Client: What is the starting design, and how does it sit on its target?

Consultant: It is a nanobody against an archaeal toxin of the PemK/MazF family. All structures and outcomes here are computed, with no affinity measurements behind them.

Client: The target sequence is: MADEPAFERGHVIWHDGLFKTTARPWFVLSDDGHPFHGEEYLVAGVTTTQRPDAIELSETGWVVGGLPEPSYVSPWFVTTLKHADIDQGIGMVTDDLSATVCETVRTYLS

The starting nanobody, numbered sequentially rather than by an antibody scheme, is: DVQLQASGGGSVQAGGSLRLSCVASQNLDRFWGMGWYRQVPGSQRERVALIDVFGAKYAGSVEGRFTISRDNAKNSIYLQMNNLKPEDSAVYYCRAISWPVYWGQGTQVTVSS

Predicted structure:
């Protein structure tokens, strides 16, 4: 959407890409340190399947919004999304939960 | 298990107004967000207006002319379209985002110059 504010780390957003098959919620990992912040975002996938090492988006972990089913961030499932491809916002989680997600992703890289 | 019924389309002269309605068969609080998309033959659907937890957002081509709103008591969202232009002619679809995503049937808007 034109002239929209950038998404921030800890936002959860929906992307189904009208022409793509990978519809799901995504957790925004990146912040204004990203060289293309506001245009592109590093994101981790969200699912309702509980798997080892997945991070639960607990009911108390939301600042605004939420998901109606128990949901988990998959910190190994990382990609880039363009701002133009994000359909809608779902909510935002606490700083503590964001830090946990981001720290877990980092451990898979180093 | 969710039906979305869009209505309110029609033919109008350039500069005119129309109001689209979309009625859901369930309470709107079940959805993360809702919106309006449009499509002309031979093109992909494009996002027109969205309303979600972060508020209302619009495509640049309609900003200032279109207003999305919701009425939880009537399980409905609306699109007020003012100062219509011929390039606004399209089939308009409402959409509700949850797991899964739901689409309404289209309603035709035709704007004559």
């Amino acid at each position: 959407m034109a002239d929209e504010p950038a998404f921030e780390r800890g936002h959860v957003i929906w992307h189904d890409g009208l022409f793509k098959t990978t519809a799901r919620p995504w957790f925004v990992l990146s912040d204004d340190g990203h060289p293309f912040h506001g245009e592109e975002y590093l994101v981790a996938g969200v699912t309702t399947t509980q798997r080892p090492d997945a991070i639960e988006l607990s009911e108390t972990g939301w600042v605004v919004g939420g998901l109606p089913e128990p949901s988990y961030v998959s910190p190994w499932f990382v990609t880039t999304l363009k701002h133009a491809d994000i359909d809608q916002g779902i909510g935002m989680v606490t700083d503590d939960l964001s830090a946990t997600v981001c720290e877990t992703v980092r451990t898979y890289l180093s | 298990d969710v039906q979305l019924q869009a209505s309110g389309g029609g033919s109008v002269q350039a500069g005119g107004s129309l109001r689209l309605s979309c009625v859901a068969s369930q309470n709107l609080d079940r959805f993360w967000g809702m919106g309006w998309y449009r499509q002309v033959p031979g093109s992909q659907r494009e996002r027109v207006a969205l309303i979600d937890v972060f508020g209302a957002k619009y495509a640049g081509s309609v900003e200032g002319r279109f207003t999305i709103s919701r009425d939880n008591a009537k399980n409905s969202i609306y699109l007020q379209m003012n100062n219509l232009k011929p390039e606004d002619s399209a089939v308009y679809y409402c959409r509700a985002i949850s797991w899964p995503v739901y689409w309404g049937q289209g309603t035709q808007v035709t704007v004559s110059s």

Which parts meet?

Consultant: The binder's CDR1 and CDR2 lie along the target's strand from D87 to G91, with CDR1's W32 also reaching target W14, P25, L67 and P68. In CDR3, I97 and V101 rest on target W14, W99 lies against target P25, T47 and T48, and R95 forms salt bridges with target D16 and D87. Framework R47 also pairs with target D87.

Client: What does L50M do in the first round?

Consultant: It is predicted to be neutral, so the baseline stands. This CDR2 leucine rests against target Q88. Methionine, similarly nonpolar but longer, keeps that contact and reaches target D87 without apparent benefit.

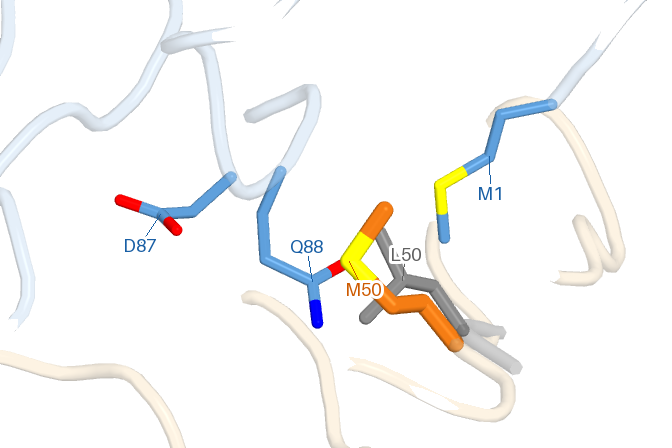
L50M is shown with target M1, D87 and Q88, with the old side chain gray, the new one orange and target residues blue. In every panel, a dashed line is a polar contact in that particular model; a bond that most other predictions lack is treated as absent in the text.

Client: And K57V?

Consultant: Predicted affinity is lower, and lysine stays. In CDR2 it lies against target M1 and E4, whereas the valine variant has no reliable placement. A short, uncharged side chain may lose both the reach and the attraction to this acidic N-terminus.

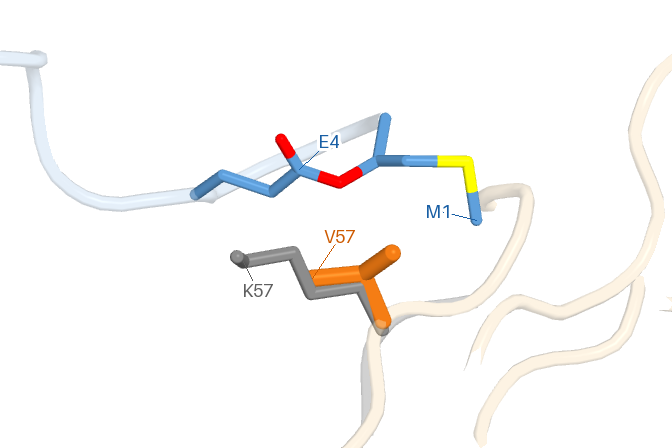
K57V is overlaid on the baseline pose near target M1 and E4.

Client: How about L50I/D52Y/V53I, all in CDR2?

Consultant: The trio underperforms in silico and is dropped. In the baseline, L50 touches target Q88, D52 hydrogen-bonds to the backbone of target G89, and V53 meets target V64 and I90. The variant's position is uncertain. Tyrosine could crowd the strand where aspartate fits, but no single substitution can be blamed.

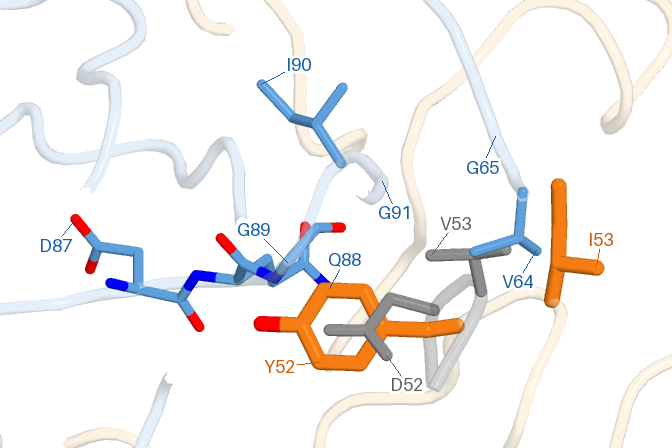
V53I and D52Y are overlaid on the baseline pose near target V64, G65 and D87 through G91.

Client: What comes of L50Y/V53T/V101Q?

Consultant: It is inferior by the score, leaving the baseline unchanged. No dependable binding mode emerges. Binder V53 and V101 sit against nonpolar surfaces, target V64 and I90 for the first and W14 for the second, so polar replacements may fit poorly. The larger ring beside target Q88 could also matter.

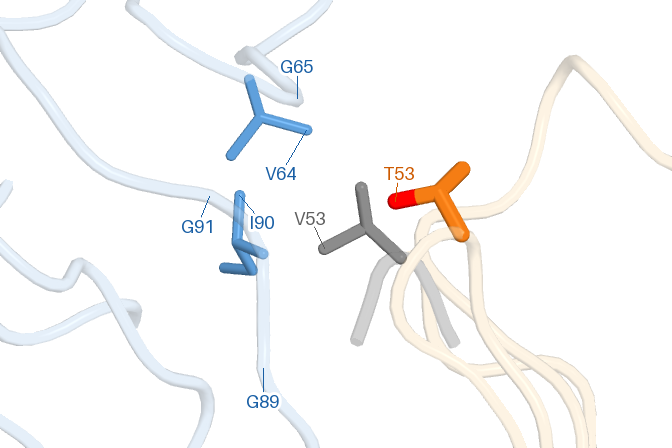
V53T is overlaid on the baseline pose beside target V64, G65, G89, I90 and G91.

Client: And W32V/L50W/V53A?

Consultant: This combination is predicted to bind more tightly and becomes the baseline. Binder V32 keeps only target I90 from the tryptophan's broad footprint, while W50 still rests on target Q88. Binder A53 gives up target V64, retains I90 and makes a backbone-to-backbone hydrogen bond with G89.

Elsewhere, binder R47 gains a bond to target D87's backbone, while binder M34 loses its bond to target Q88 and the framework leaves target L18. Smaller side chains may let the loops settle differently against the strand, though the credit belongs to the whole set.

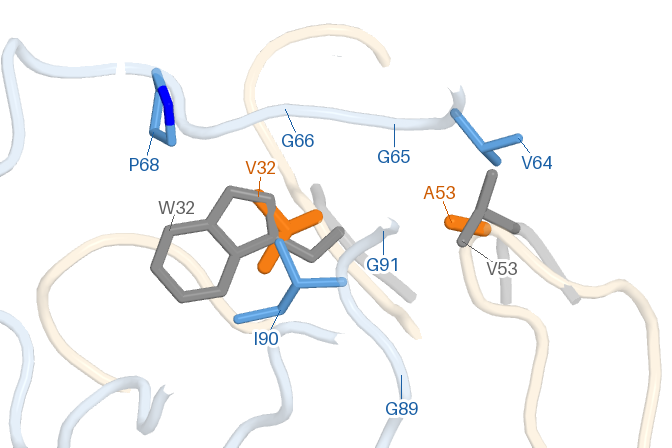
W32V and V53A are shown with target V64, G65, G66, P68, G89, I90 and G91.

Client: What does W99F do in CDR3?

Consultant: The score is essentially level, and tryptophan is retained. Phenylalanine keeps target P25, T48 and L67, loses V46 and T47, and picks up W14. Either aromatic ring seems able to cover this patch.

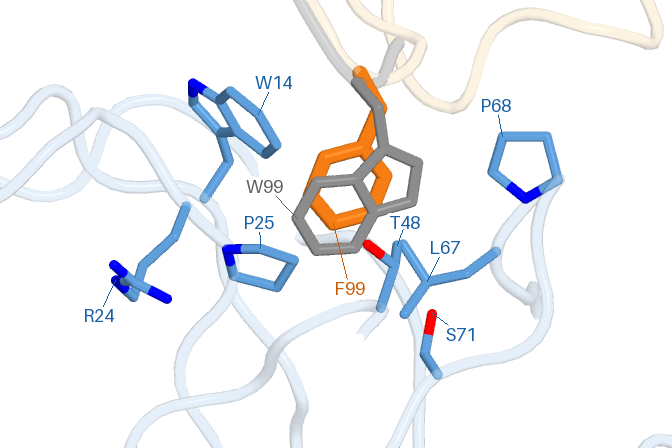
W99F is shown among target W14, R24, P25, T48, L67, P68 and S71.

Client: And next door, S98E?

Consultant: Predicted affinity hardly moves, so it is not kept. The serine has no consistent partner, and glutamate only grazes target W14. Binder W99 gains contact with target R24 and a hydrogen bond to S71, and binder F54 reaches target V64, without a net advantage.

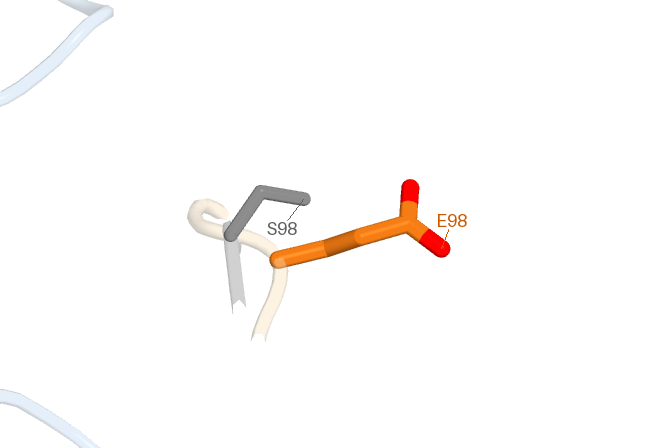
S98E is shown with no target residue near enough to draw.

Client: How does V32T/F54L/R95Q fare?

Consultant: It is predicted to be strongly deleterious and is discarded. Its placement is unresolved, but the baseline suggests possible costs. Threonine adds polarity beside target I90, leucine removes the flat ring lying over target H11, G89 and G91, and glutamine cannot form the salt bridges to target D16 and D87.

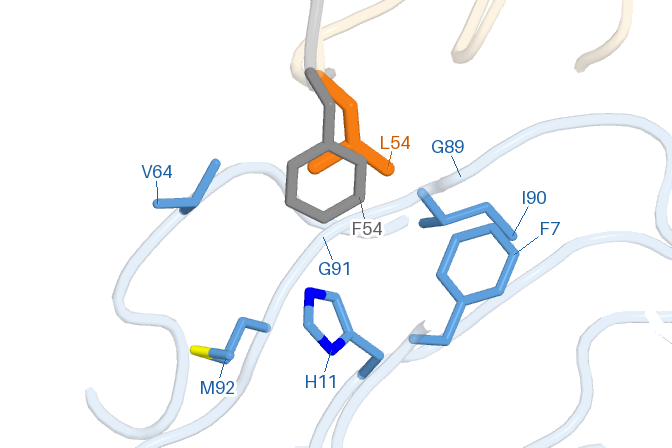
F54L is overlaid on the baseline pose near target F7, H11, V64 and G89 through M92.

Client: What about V32L/G33V/I51F?

Consultant: Predicted affinity is far lower, and the baseline holds. Binder V32 touches target I90, while G33 and I51 only brush target Q88. All the replacements are larger, so crowding or distorted loops are plausible, although the model gives no trustworthy arrangement to check.

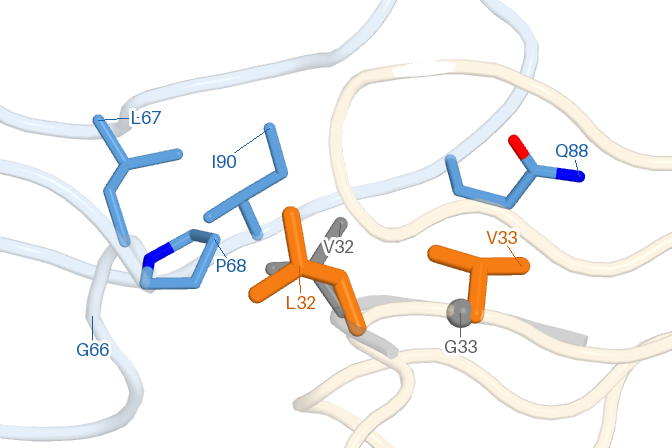
V32L and G33V are shown with target G66, L67, P68, Q88 and I90.

Client: And F54W/K57Y/S98D?

Consultant: That set underperforms badly in silico and is left behind, with no clear docking position. Tryptophan may be too broad for the phenylalanine's site by target H11, G89 and G91. Tyrosine removes a positive charge just within reach of target E4, and aspartate adds a negative one where serine has no regular contact. Their effects cannot be separated.

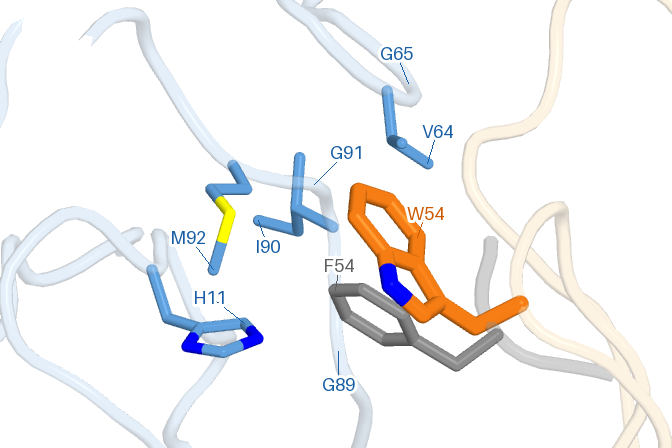
F54W is overlaid on the baseline pose near target H11, V64, G65 and G89 through M92.

Client: What happens with Y58S in CDR2?

Consultant: It is superior by the score and is carried forward. Neither residue touches the target consistently in this round, so the effect looks indirect. Binder M34 and I51 gain backbone hydrogen bonds to target Q88, while binder A53 loses its bond to target G89 and R47 loses its bond to target I86. These trades do not clearly explain the gain.

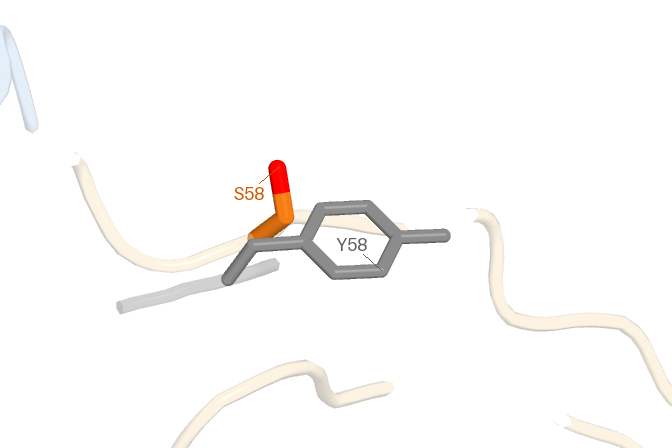
Y58S is shown with no target residue within drawing range.

Client: How does V32L/K57L/I97L compare?

Consultant: It is predicted to bind much more weakly, with no settled pose, and is not adopted. Binder V32 now meets target L67 and I90, and I97 meets target W14 and Q88. Leucine keeps both nonpolar but alters their shape, which may spoil the fit. Binder K57 has no stable contact in this baseline, so its part is unclear.

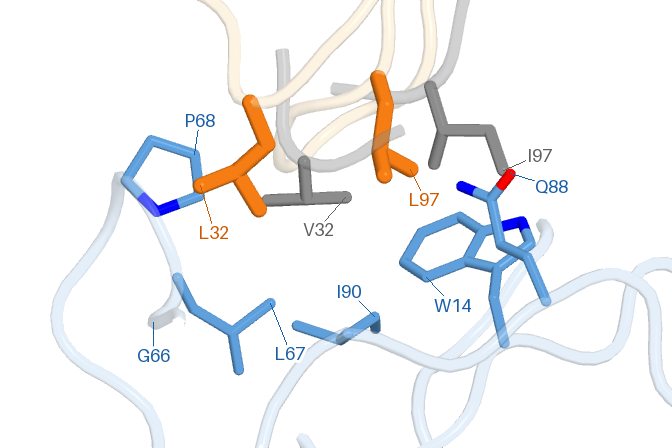
V32L and I97L are shown with target W14, G66, L67, P68, Q88 and I90.

Client: And F54Y alone?

Consultant: It is far inferior by the score, so phenylalanine stays. Tyrosine keeps target G89 and G91, adds V64, and hydrogen-bonds to H11 and the G91 backbone. However, binder M34 loses its bond to target Q88, and binder D52 no longer presses against target G89. Accommodating the hydroxyl may disturb the fit along the strand here, though the contacts hardly explain so large a drop.

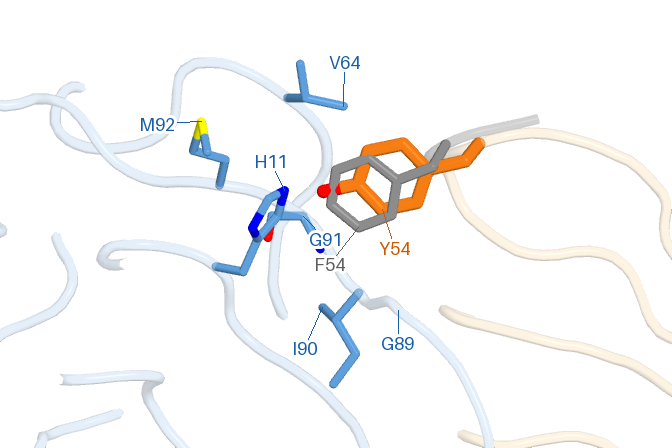
F54Y is shown with target H11, V64, G89, I90, G91 and M92.

Client: What about W50I/F54Y/P100E?

Consultant: Predicted affinity is much higher, and this becomes the baseline. Binder I50 keeps target Q88 and trades E4 for M1. Y54 retains the phenylalanine's contacts, extends to target F7 and I13, and hydrogen-bonds to the backbones of V12 and G91. In CDR3, neither P100 nor E100 has a steady partner. Binder D52 gains a bond to target Q88 as I51 loses one, and R47 regains its bond to target I86.

Since F54Y alone is predicted to be deleterious, context matters. Less bulk at position 50 may let the tyrosine seat more deeply, but P100E could contribute too.

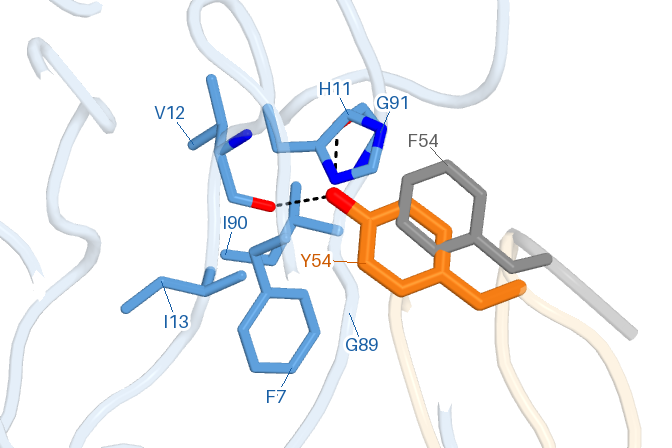
F54Y is shown among target F7, H11, V12, I13, G89, I90 and G91.

Client: What does D52Y/R95Y/I97V give?

Consultant: The set is predicted to be highly deleterious and is rejected. The model cannot place it reliably. It replaces the aspartate bonded to target Q88 and G89, removes the salt bridge to target D16, and shortens the side chain against target W14. Any of these could be costly.

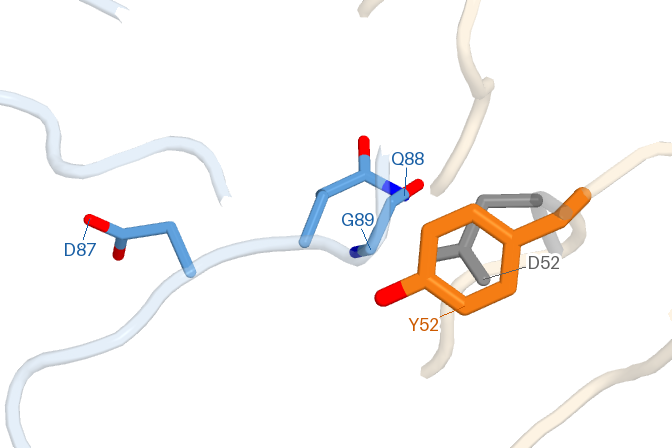
D52Y is overlaid on the baseline pose beside target D87, Q88 and G89.

Client: And G33L/I97Q/W99Y?

Consultant: It underperforms by a wide margin in silico, so the baseline remains. With the pose in doubt, reasons are tentative. Leucine adds bulk near target Q88, glutamine puts a polar group against target W14, and tyrosine may not reproduce the tryptophan's spread from target P25 to E69 or its hydrogen bond to S71.

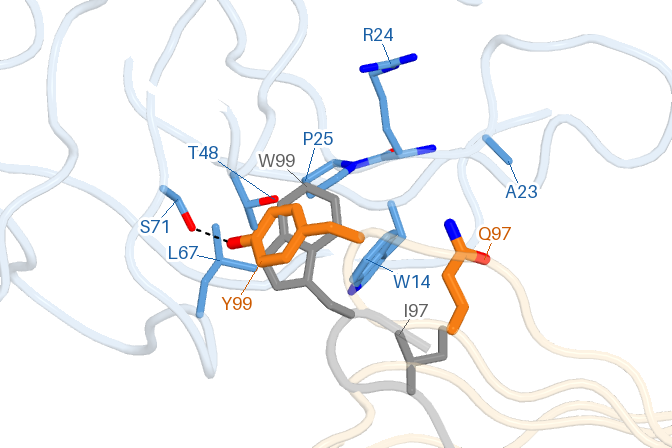
W99Y and I97Q are shown with target W14, A23, R24, P25, T48, L67 and S71.

Client: Which design is best overall?

Consultant: It is the one carrying W32V/L50I/V53A/F54Y/Y58S/P100E, which is far superior to the start by the score and has a confidently modelled interface. In that model, binder S58 also makes a backbone hydrogen bond with target A2.

Its sequence is: DVQLQASGGGSVQAGGSLRLSCVASQNLDRFVGMGWYRQVPGSQRERVAIIDAYGAKSAGSVEGRFTISRDNAKNSIYLQMNNLKPEDSAVYYCRAISWEVYWGQGTQVTVSS

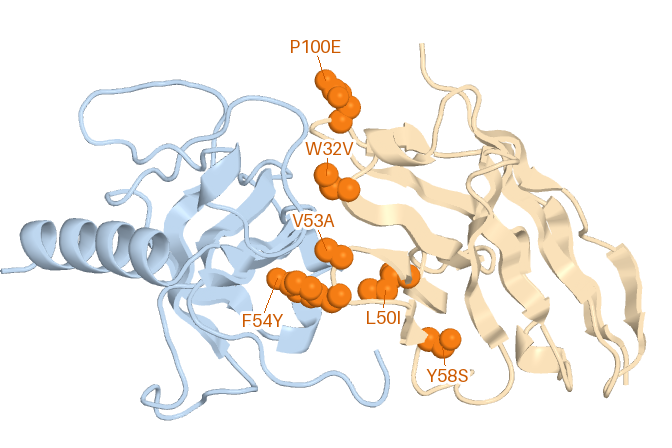
The final complex shows the target in pale blue, the binder in pale orange and the side chains changed from the start as orange spheres.

Client: So what does this target want from a binder?

Consultant: The predictions favor a close fit along the target's D87 to G91 strand. Compact nonpolar residues at binder 32 and 53 meet target I90, isoleucine at 50 meets Q88, and aspartate at 52 supplies hydrogen bonds. Position 54 suits an aromatic ring over target G89 and G91, with tyrosine favored only alongside W50I/P100E.

Around that strand, the favored designs keep binder R47 by target D87, R95 by target D16 and K57 by the acidic N-terminus. They cover target W14 with nonpolar I97 and V101, and target P25 and T48 with an aromatic at 99. Serine is preferred over tyrosine at 58.

The predictions disfavor K57V, and F54Y without its companions. They also disfavor sets that enlarge binder 32, 33 or 52, remove R95's charge or put polar residues against target W14, although those warnings rest on combined substitutions.